Q: The target is a DUF1450 domain-containing protein from Alicyclobacillus.

Target sequence: MAWDWMLIEVCDANPADCPELFALEQEFPGLSVLETACMSHCDLCASSPYVLLDGEMVTAPDTTALFDKVREELARRMADQRSEI

Starting minibinder sequence: SQAAVYREVRRFLHLLIRGKKELRALKGASREVKIAFVKRALARGMRGFRHVIAILEGNPATPKNRRDKARVKRHHRLNRRLLKAYLAKLEN

A model of the two together, with the target as the first chain:
């Protein structure tokens, strides 16, 4: 049995809130990207791209690096989900 | 209000994330403990789903709220399907 759903949250003021992030939903069928207001990381919202992946912060120097990092982590978690049950 | 919608949508989805993490923590537990947890998680998820849907339906159906409602419904369905399949495996 595979646990295949995951959640990304992005602050609507963050540079990561862009179409490429939402396009990840097409790459990972169990993934949803939730745009939300302030997540108590306002200093990061002004300066650094970040998202929360299942509530855990992922950050990088730019959006290209962030999305590569997020793709790697999503792939790793989907491969590991069978062992969670 | 829109603030309430944001809060309750996040709260429901985090309830599901927490259930996922709690189930992982039970990997070494007995079959009976796992069955009891999965039944509680299904009931908890249904109560949370009904609550957040009521919030969404009591607020304007803006494009963002419609997308969030669809995401809530999708994750509820995926989570429930997976837990029911796991419960069936444990009971067989």
């Amino acid at each position: 049995m595979a646990w295949d759903w995951m959640l990304i949250e992005v602050c609507d003021a963050n540079p990561a809130d862009c179409p490429e992030l939402f396009a990840l939903e097409q790459e990972f069928p169990g993934l949803s990207v939730l745009e939300t207001a302030c997540m108590s990381h306002c200093d990061l919202c002004a300066s650094s791209p970040y998202v929360l992946l299942d509530g855990e912060m992922v950050t990088a120097p730019d959006t290209t690096a962030l999305f590569d990092k997020v793709r790697e982590e999503l792939a790793r978690r989907m491969a590991d989900q069978r062992s969670e049950i | 209000s829109q603030a309430a919608v944001y809060r309750e949508v996040r709260r429901f989805l985090h309830l599901l994330i927490r259930g996922k993490k709690e189930l992982r923590a039970l990997k070494g537990a007995s079959r009976e403990v796992k069955i009891a947890f999965v039944k509680r998680a299904l009931a908890r998820g249904m109560r949370g789903f009904r609550h957040v849907i009521a919030i969404l339906e009591g607020n304007p159906a803006t494009p963002k709220n419609r997308r969030d409602k669809a995401r809530v419904k999708r994750h509820h369905r995926l989570n429930r399907r997976l837990l029911k399949a796991y419960l069936a495996k444990l009971e067989n």

A: All structures here are computer models, and the effects on binding are predicted from them, not measured.

Q: In the first round, does His14Thr give the binder better predicted affinity than the starting sequence has?

A: No, about equal affinity. His14, on the binder's first helix, rests against target Glu9 and hydrogen-bonds to it. The shorter threonine only grazes target Leu7 and Glu9, so that bond appears dispensable. The start remains the parent sequence, the best so far, on which the next substitution is made.

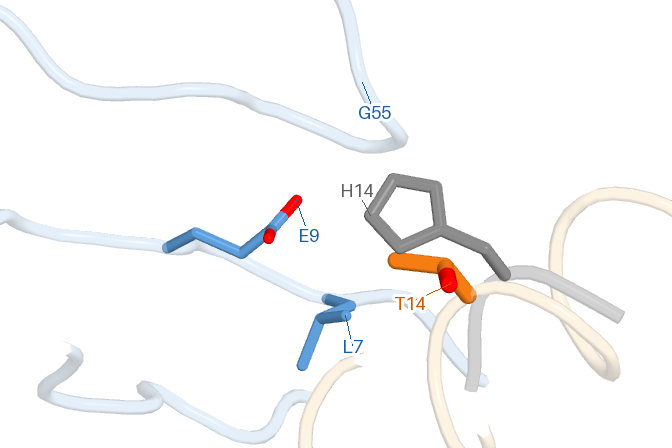
His14Thr near target Leu7, Glu9 and Gly55, with the old side chain in gray, the new one in orange and target residues in blue. These views use one predicted model apiece and draw its polar contacts as dashes; the description keeps to bonds found in a majority of the models.

Q: What does Tyr6Leu do to the modelled strength of the complex?

A: It strengthens it greatly. Tyr6, early in the first helix, lies against Ala37 in a target loop, whereas leucine meets Leu34 and Thr36 on the adjoining strand. A compact aliphatic group probably fits that surface better than a bulky ring. Leu6 joins the parent sequence.

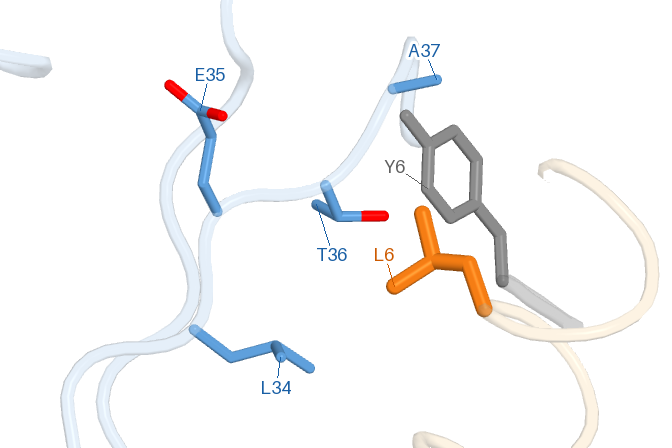
Tyr6Leu beside target Leu34, Thr36 and Ala37.

Q: Is the Arg74Trp variant expected to bind less or more avidly than the parent sequence?

A: Far less avidly. From the binder's third helix, Arg74 hydrogen-bonds to target Ser32 and the backbone of Leu31. Tryptophan exchanges those bonds for contact with target Trp5 and Gly30. A large, rigid ring may be ill suited to this polar spot. Arg74 stays.

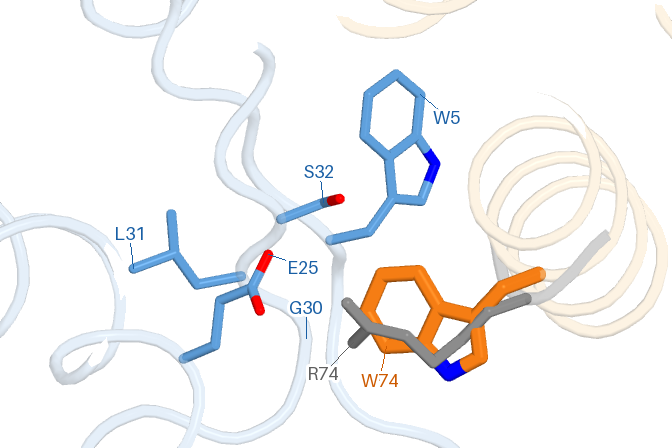
Arg74Trp with target Trp5, Gly30, Leu31 and Ser32.

Q: Relative to the parent sequence, is Asn79Ile predicted to make a tighter or a looser binder?

A: A much looser one. Either side chain touches target Trp5 from the third helix, but with isoleucine, binder Leu78 loses its packing against Trp5, as does binder Arg71 against target Ser32. The branched side chain may disturb how this helix sits, so Asn79 is kept.

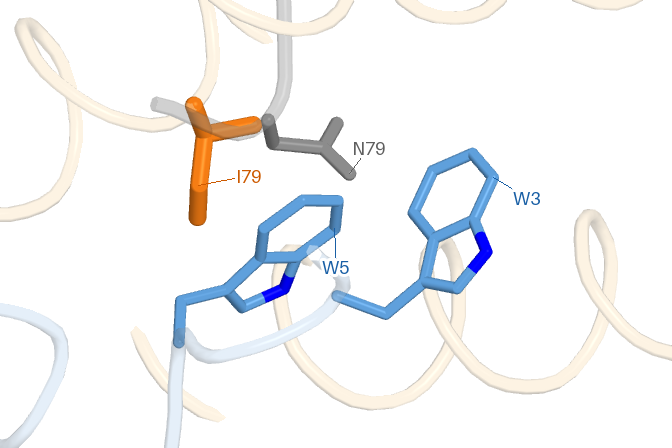
Asn79Ile near target Trp3 and Trp5.

Q: Does Ile17Ala bring about stronger predicted binding?

A: No, binding weakens sharply. Ile17, on the first helix, nestles against target Trp5, Leu7 and Asp54. With alanine, the binder cannot be placed reliably on the target. A methyl group is presumably too small to cover this largely hydrophobic patch. Ile17 stays.

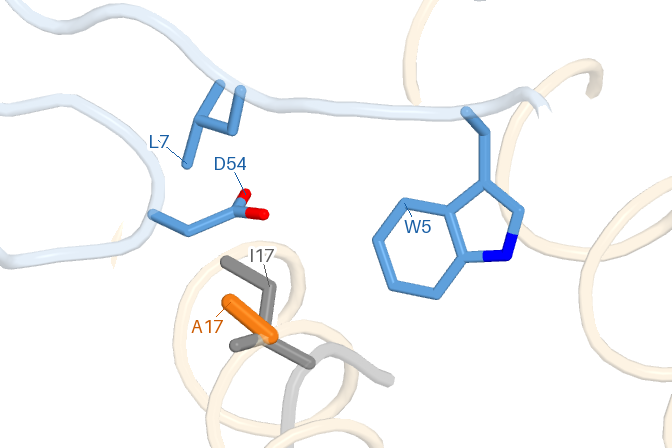
Ile17Ala with target Trp5, Leu7 and Asp54.

Q: With Arg74Lys, is the binder expected to hold onto the target as well as before?

A: Yes, and even better. Lysine keeps the hydrogen bond to the target's Leu31 backbone, adds one to the Pro29 backbone and lies against Gly30, though the Ser32 bond is absent in this model. Its slimmer tip may fit this loop more easily than arginine's broad one. Lys74 is carried forward.

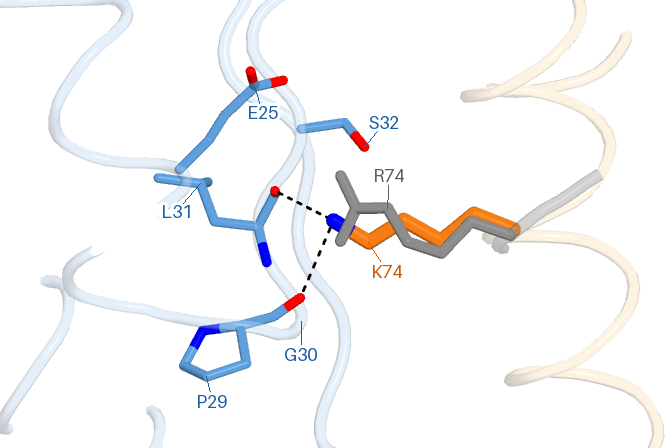
Arg74Lys beside target Pro29, Gly30, Leu31 and Ser32.

Q: Does Lys21Ile improve on the computed affinity of this new parent sequence?

A: No, affinity is far poorer. Lys21, on the first helix, forms a salt bridge with target Glu56 and a hydrogen bond to the Asp54 backbone. An isoleucine side chain can make neither, which may explain the loss, although the variant has no dependable bound model to inspect. Lys21 is retained.

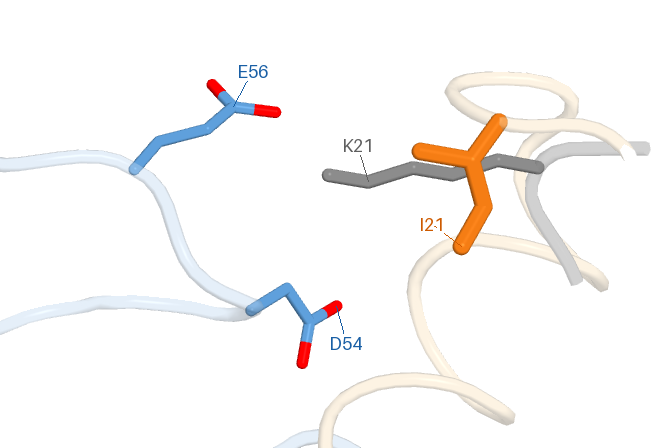
Lys21Ile near target Asp54 and Glu56, with the variant overlaid on the earlier design's pose.

Q: What is Arg71Ile predicted to do to the strength of the complex?

A: It strengthens it. Arg71, on the third helix, makes a salt bridge with target Glu25, touches Ser32 and Val33, and hydrogen-bonds to the Val33 backbone. Isoleucine simply sits against target Ser32 and Leu34. Compact nonpolar packing seems worth more here than polar bonds that compete with water, though nearby contacts also shift: binder Arg10 moves from target Leu34 to Thr36, and binder Asp68 leaves Leu34. Ile71 enters the parent sequence.

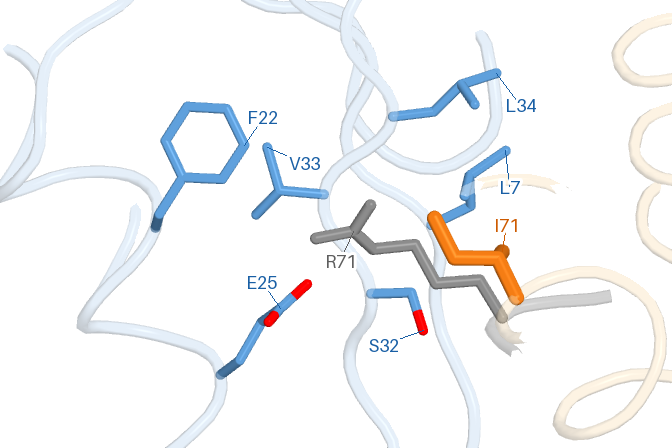
Arg71Ile with target Glu25, Ser32, Val33 and Leu34.

Q: In the next round, does Leu83Met bind less or more avidly in the predictions?

A: About equally avidly. Leu83, on the third helix, touches target Trp3, while methionine finds no consistent partner. Binder Lys20 and Leu23 also lose Trp3, and binder Leu82 loses target Met1. New polar links may compensate, from binder Lys20 to target Asp4 and from binder Lys89 to the target's Ile85 backbone. Leu83 stays.

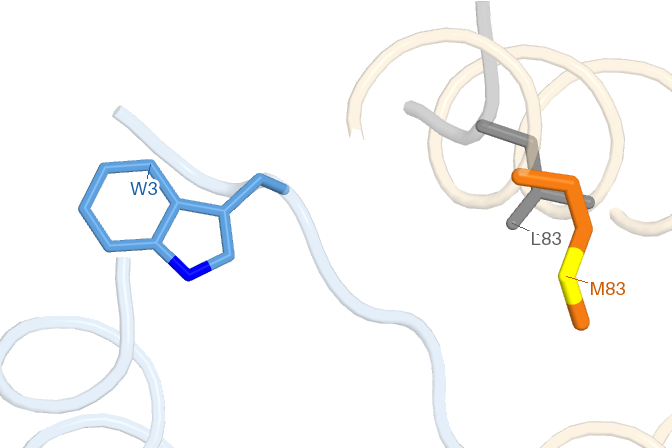
Leu83Met next to target Trp3.

Q: Is Tyr86Phe modelled as a tighter or a looser binder than the parent sequence?

A: Neither; affinity is roughly unchanged. Late in the third helix, tyrosine only brushes target Ile85, and phenylalanine only brushes target Met1. The hydroxyl seems to matter little at this fringe of the interface. Tyr86 is kept.

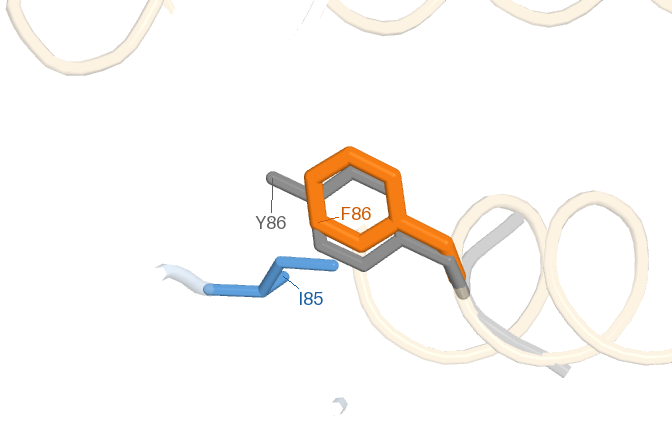
Tyr86Phe near target Ile85.

Q: Does Leu13Val lead to stronger computed binding?

A: No, it about matches the parent sequence. Both side chains reach target Leu7 from the first helix, so the smaller hydrophobic group appears sufficient. Elsewhere, binder Arg10 gains contact with target Met39, while binder Leu6 loses target Leu34. Leu13 remains.

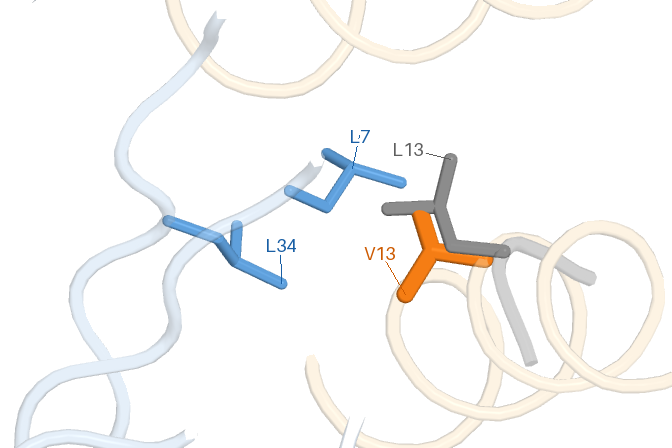
Leu13Val with target Leu7 and Leu34.

Q: Is the Lys74Gln variant predicted to hold on as well as before?

A: Yes, just about as well. In the current parent sequence, Lys74 hydrogen-bonds to target Ser32 as well as the Pro29 and Leu31 backbones, and rests on Gly30. Glutamine merely skims Gly30 and Ser32. This suggests that lysine's advantage over arginine and tryptophan owes more to modest bulk than to particular bonds. Lys74 stays.

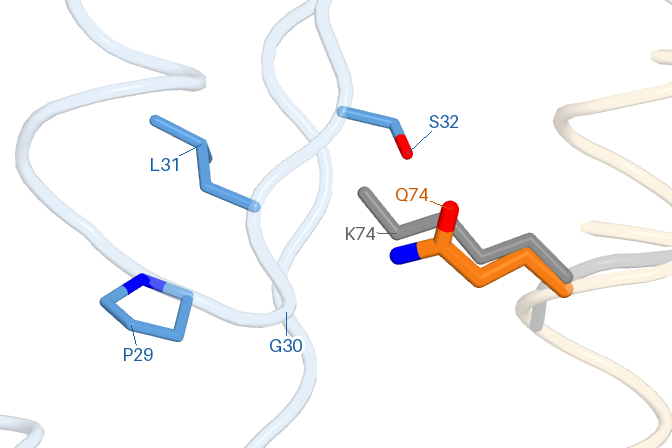
Lys74Gln beside target Pro29, Gly30, Leu31 and Ser32.

Q: Does Ile71Tyr give better expected affinity than the parent sequence has?

A: No, poorer affinity. Tyrosine keeps contact with target Ser32 and Leu34, spreads onto Glu25 and Val33, and hydrogen-bonds to Glu25 and the Val33 backbone. These added contacts do not explain the decline. Since arginine also trails isoleucine, the site may prefer a compact nonpolar residue. Ile71 is retained.

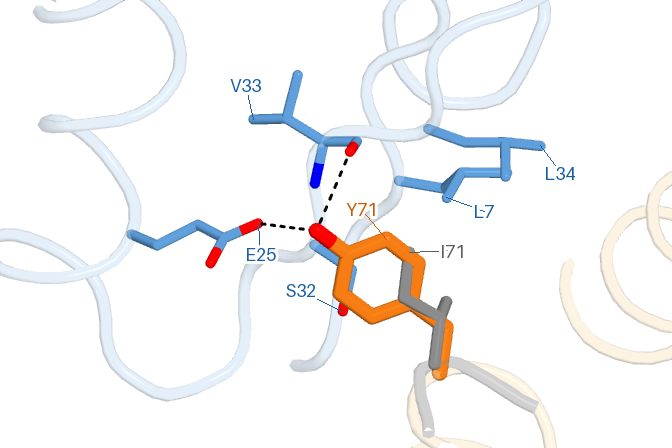
Ile71Tyr with target Glu25, Ser32, Val33 and Leu34.

Q: How does Lys20Glu affect the modelled strength of the complex?

A: It does nothing notable. Lys20, on the first helix, lies against target Trp3 and Trp5, bonds to the Trp5 backbone and forms a salt bridge with Asp54. Glutamate touches and hydrogen-bonds to Trp3 but brings a like charge near Asp54, and binder Lys21 loses its bond to that residue's backbone. The new Trp3 bond may offset some of the cost, but the contacts do not fully explain the tolerance. Lys20 stays.

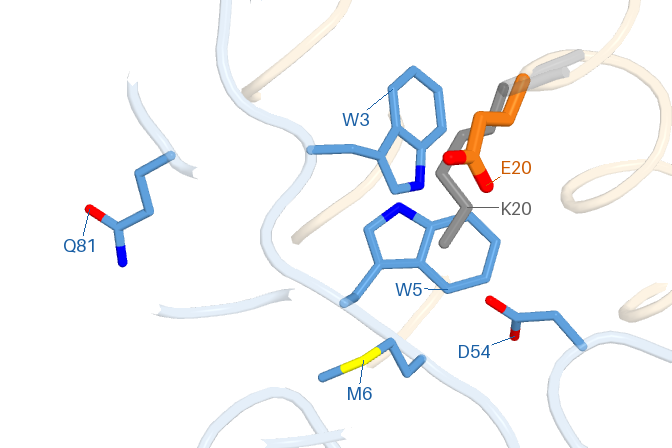
Lys20Glu among target Trp3, Trp5 and Asp54.

Q: Is His14Asn predicted to bind less or more avidly than the parent sequence?

A: About equally avidly. Asparagine gives up histidine's hydrogen bond to target Glu9 and makes only glancing contact there. As with threonine, the bond seems to add little, perhaps because water can replace it. His14 is kept.

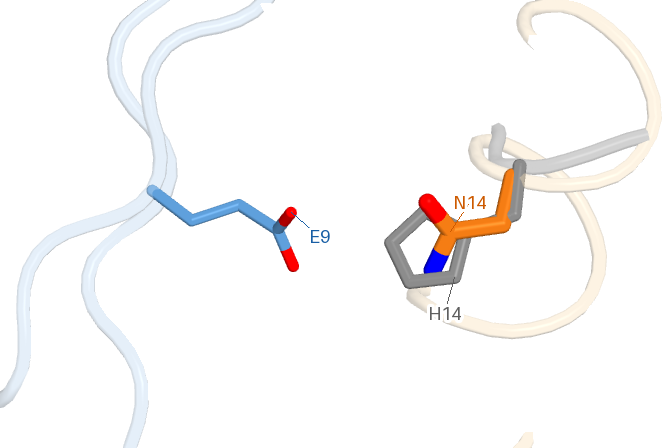
His14Asn next to target Glu9.

Q: Does the Arg67Lys substitution make for a tighter or a looser binder in the models?

A: Neither; affinity is much the same. Arg67, on the third helix, has no persistent contact with the target, and lysine scarcely reaches target Phe22 and Val33. Exchanging one positive residue for another at the margin plausibly changes little. Arg67 remains.

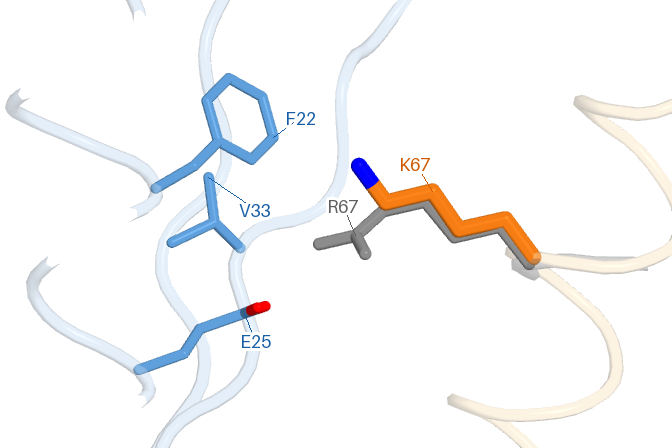
Arg67Lys near target Phe22, Glu25 and Val33.

Q: Does Arg10Leu bring about stronger predicted binding?

A: No, binding is about level. Arg10, on the first helix, forms a salt bridge with target Glu9 and touches Thr36. Leucine lies against target Glu9, Leu34 and Thr36, while binder Leu6 loses Leu34 and binder Lys21 loses its salt bridge to target Glu56. The new packing may balance those losses. Arg10 stays.

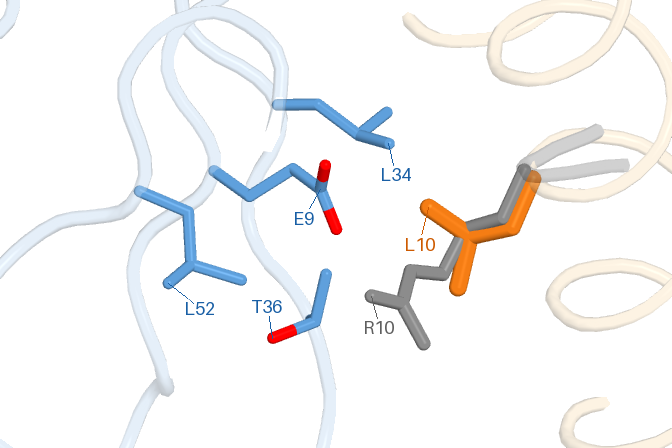
Arg10Leu with target Glu9, Leu34 and Thr36.

Q: Is the Ile17Tyr variant expected to hold onto the target as well as the parent sequence does?

A: Yes, about as well. Tyrosine covers target Trp5, Leu7 and Asp54, as isoleucine does, and extends to Gly55. Set beside the alanine result, this suggests the site needs hydrophobic bulk but accepts different shapes. Ile17 is kept.

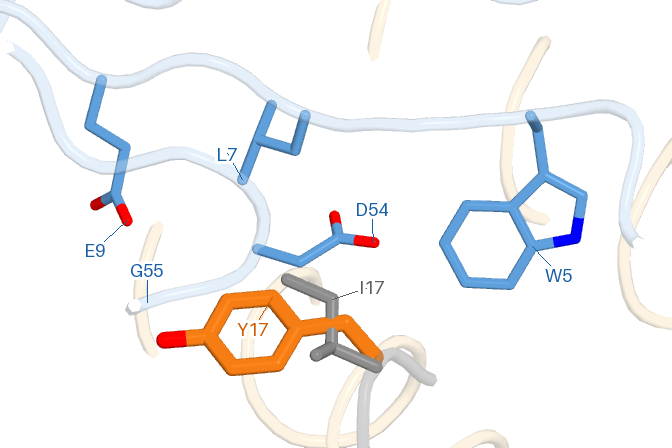
Ile17Tyr with target Trp5, Leu7, Asp54 and Gly55.

Q: Which design comes out best overall?

A: The one carrying Tyr6Leu, Arg71Ile and Arg74Lys, which is predicted to bind far better than the start, with a confidently modelled interface.

Its sequence is: SQAAVLREVRRFLHLLIRGKKELRALKGASREVKIAFVKRALARGMRGFRHVIAILEGNPATPKNRRDKAIVKKHHRLNRRLLKAYLAKLEN

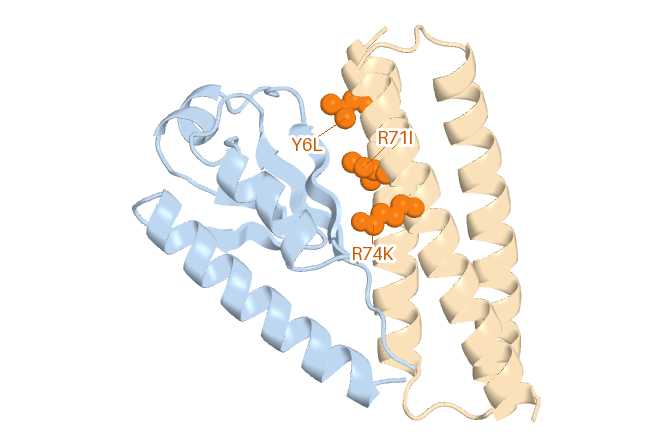
The whole final complex, with the target in pale blue, the binder in pale orange and the side chains that differ from the start as orange spheres.

Q: What does this target want from a binder?

A: The predictions favor hydrophobic coverage of target Trp5, Leu7 and Leu34 by the binder's first and third helices. That means compact aliphatic residues at binder positions 6 and 71, and a substantial side chain, such as isoleucine or tyrosine, at 17. Around these, they favor lysine at 21 facing target Asp54 and Glu56, asparagine at 79 beside target Trp5, and a slender polar residue, lysine or glutamine, at 74.

Binder positions 10, 13, 14, 20, 67, 83 and 86 tolerate the individual substitutions tried. The predictions argue against alanine at 17, isoleucine at 21 or 79, tyrosine at 6 or 71, tryptophan at 74, and arginine at 71 or 74. On this surface, a side chain's fit often seems a better guide than the extra bonds it can form.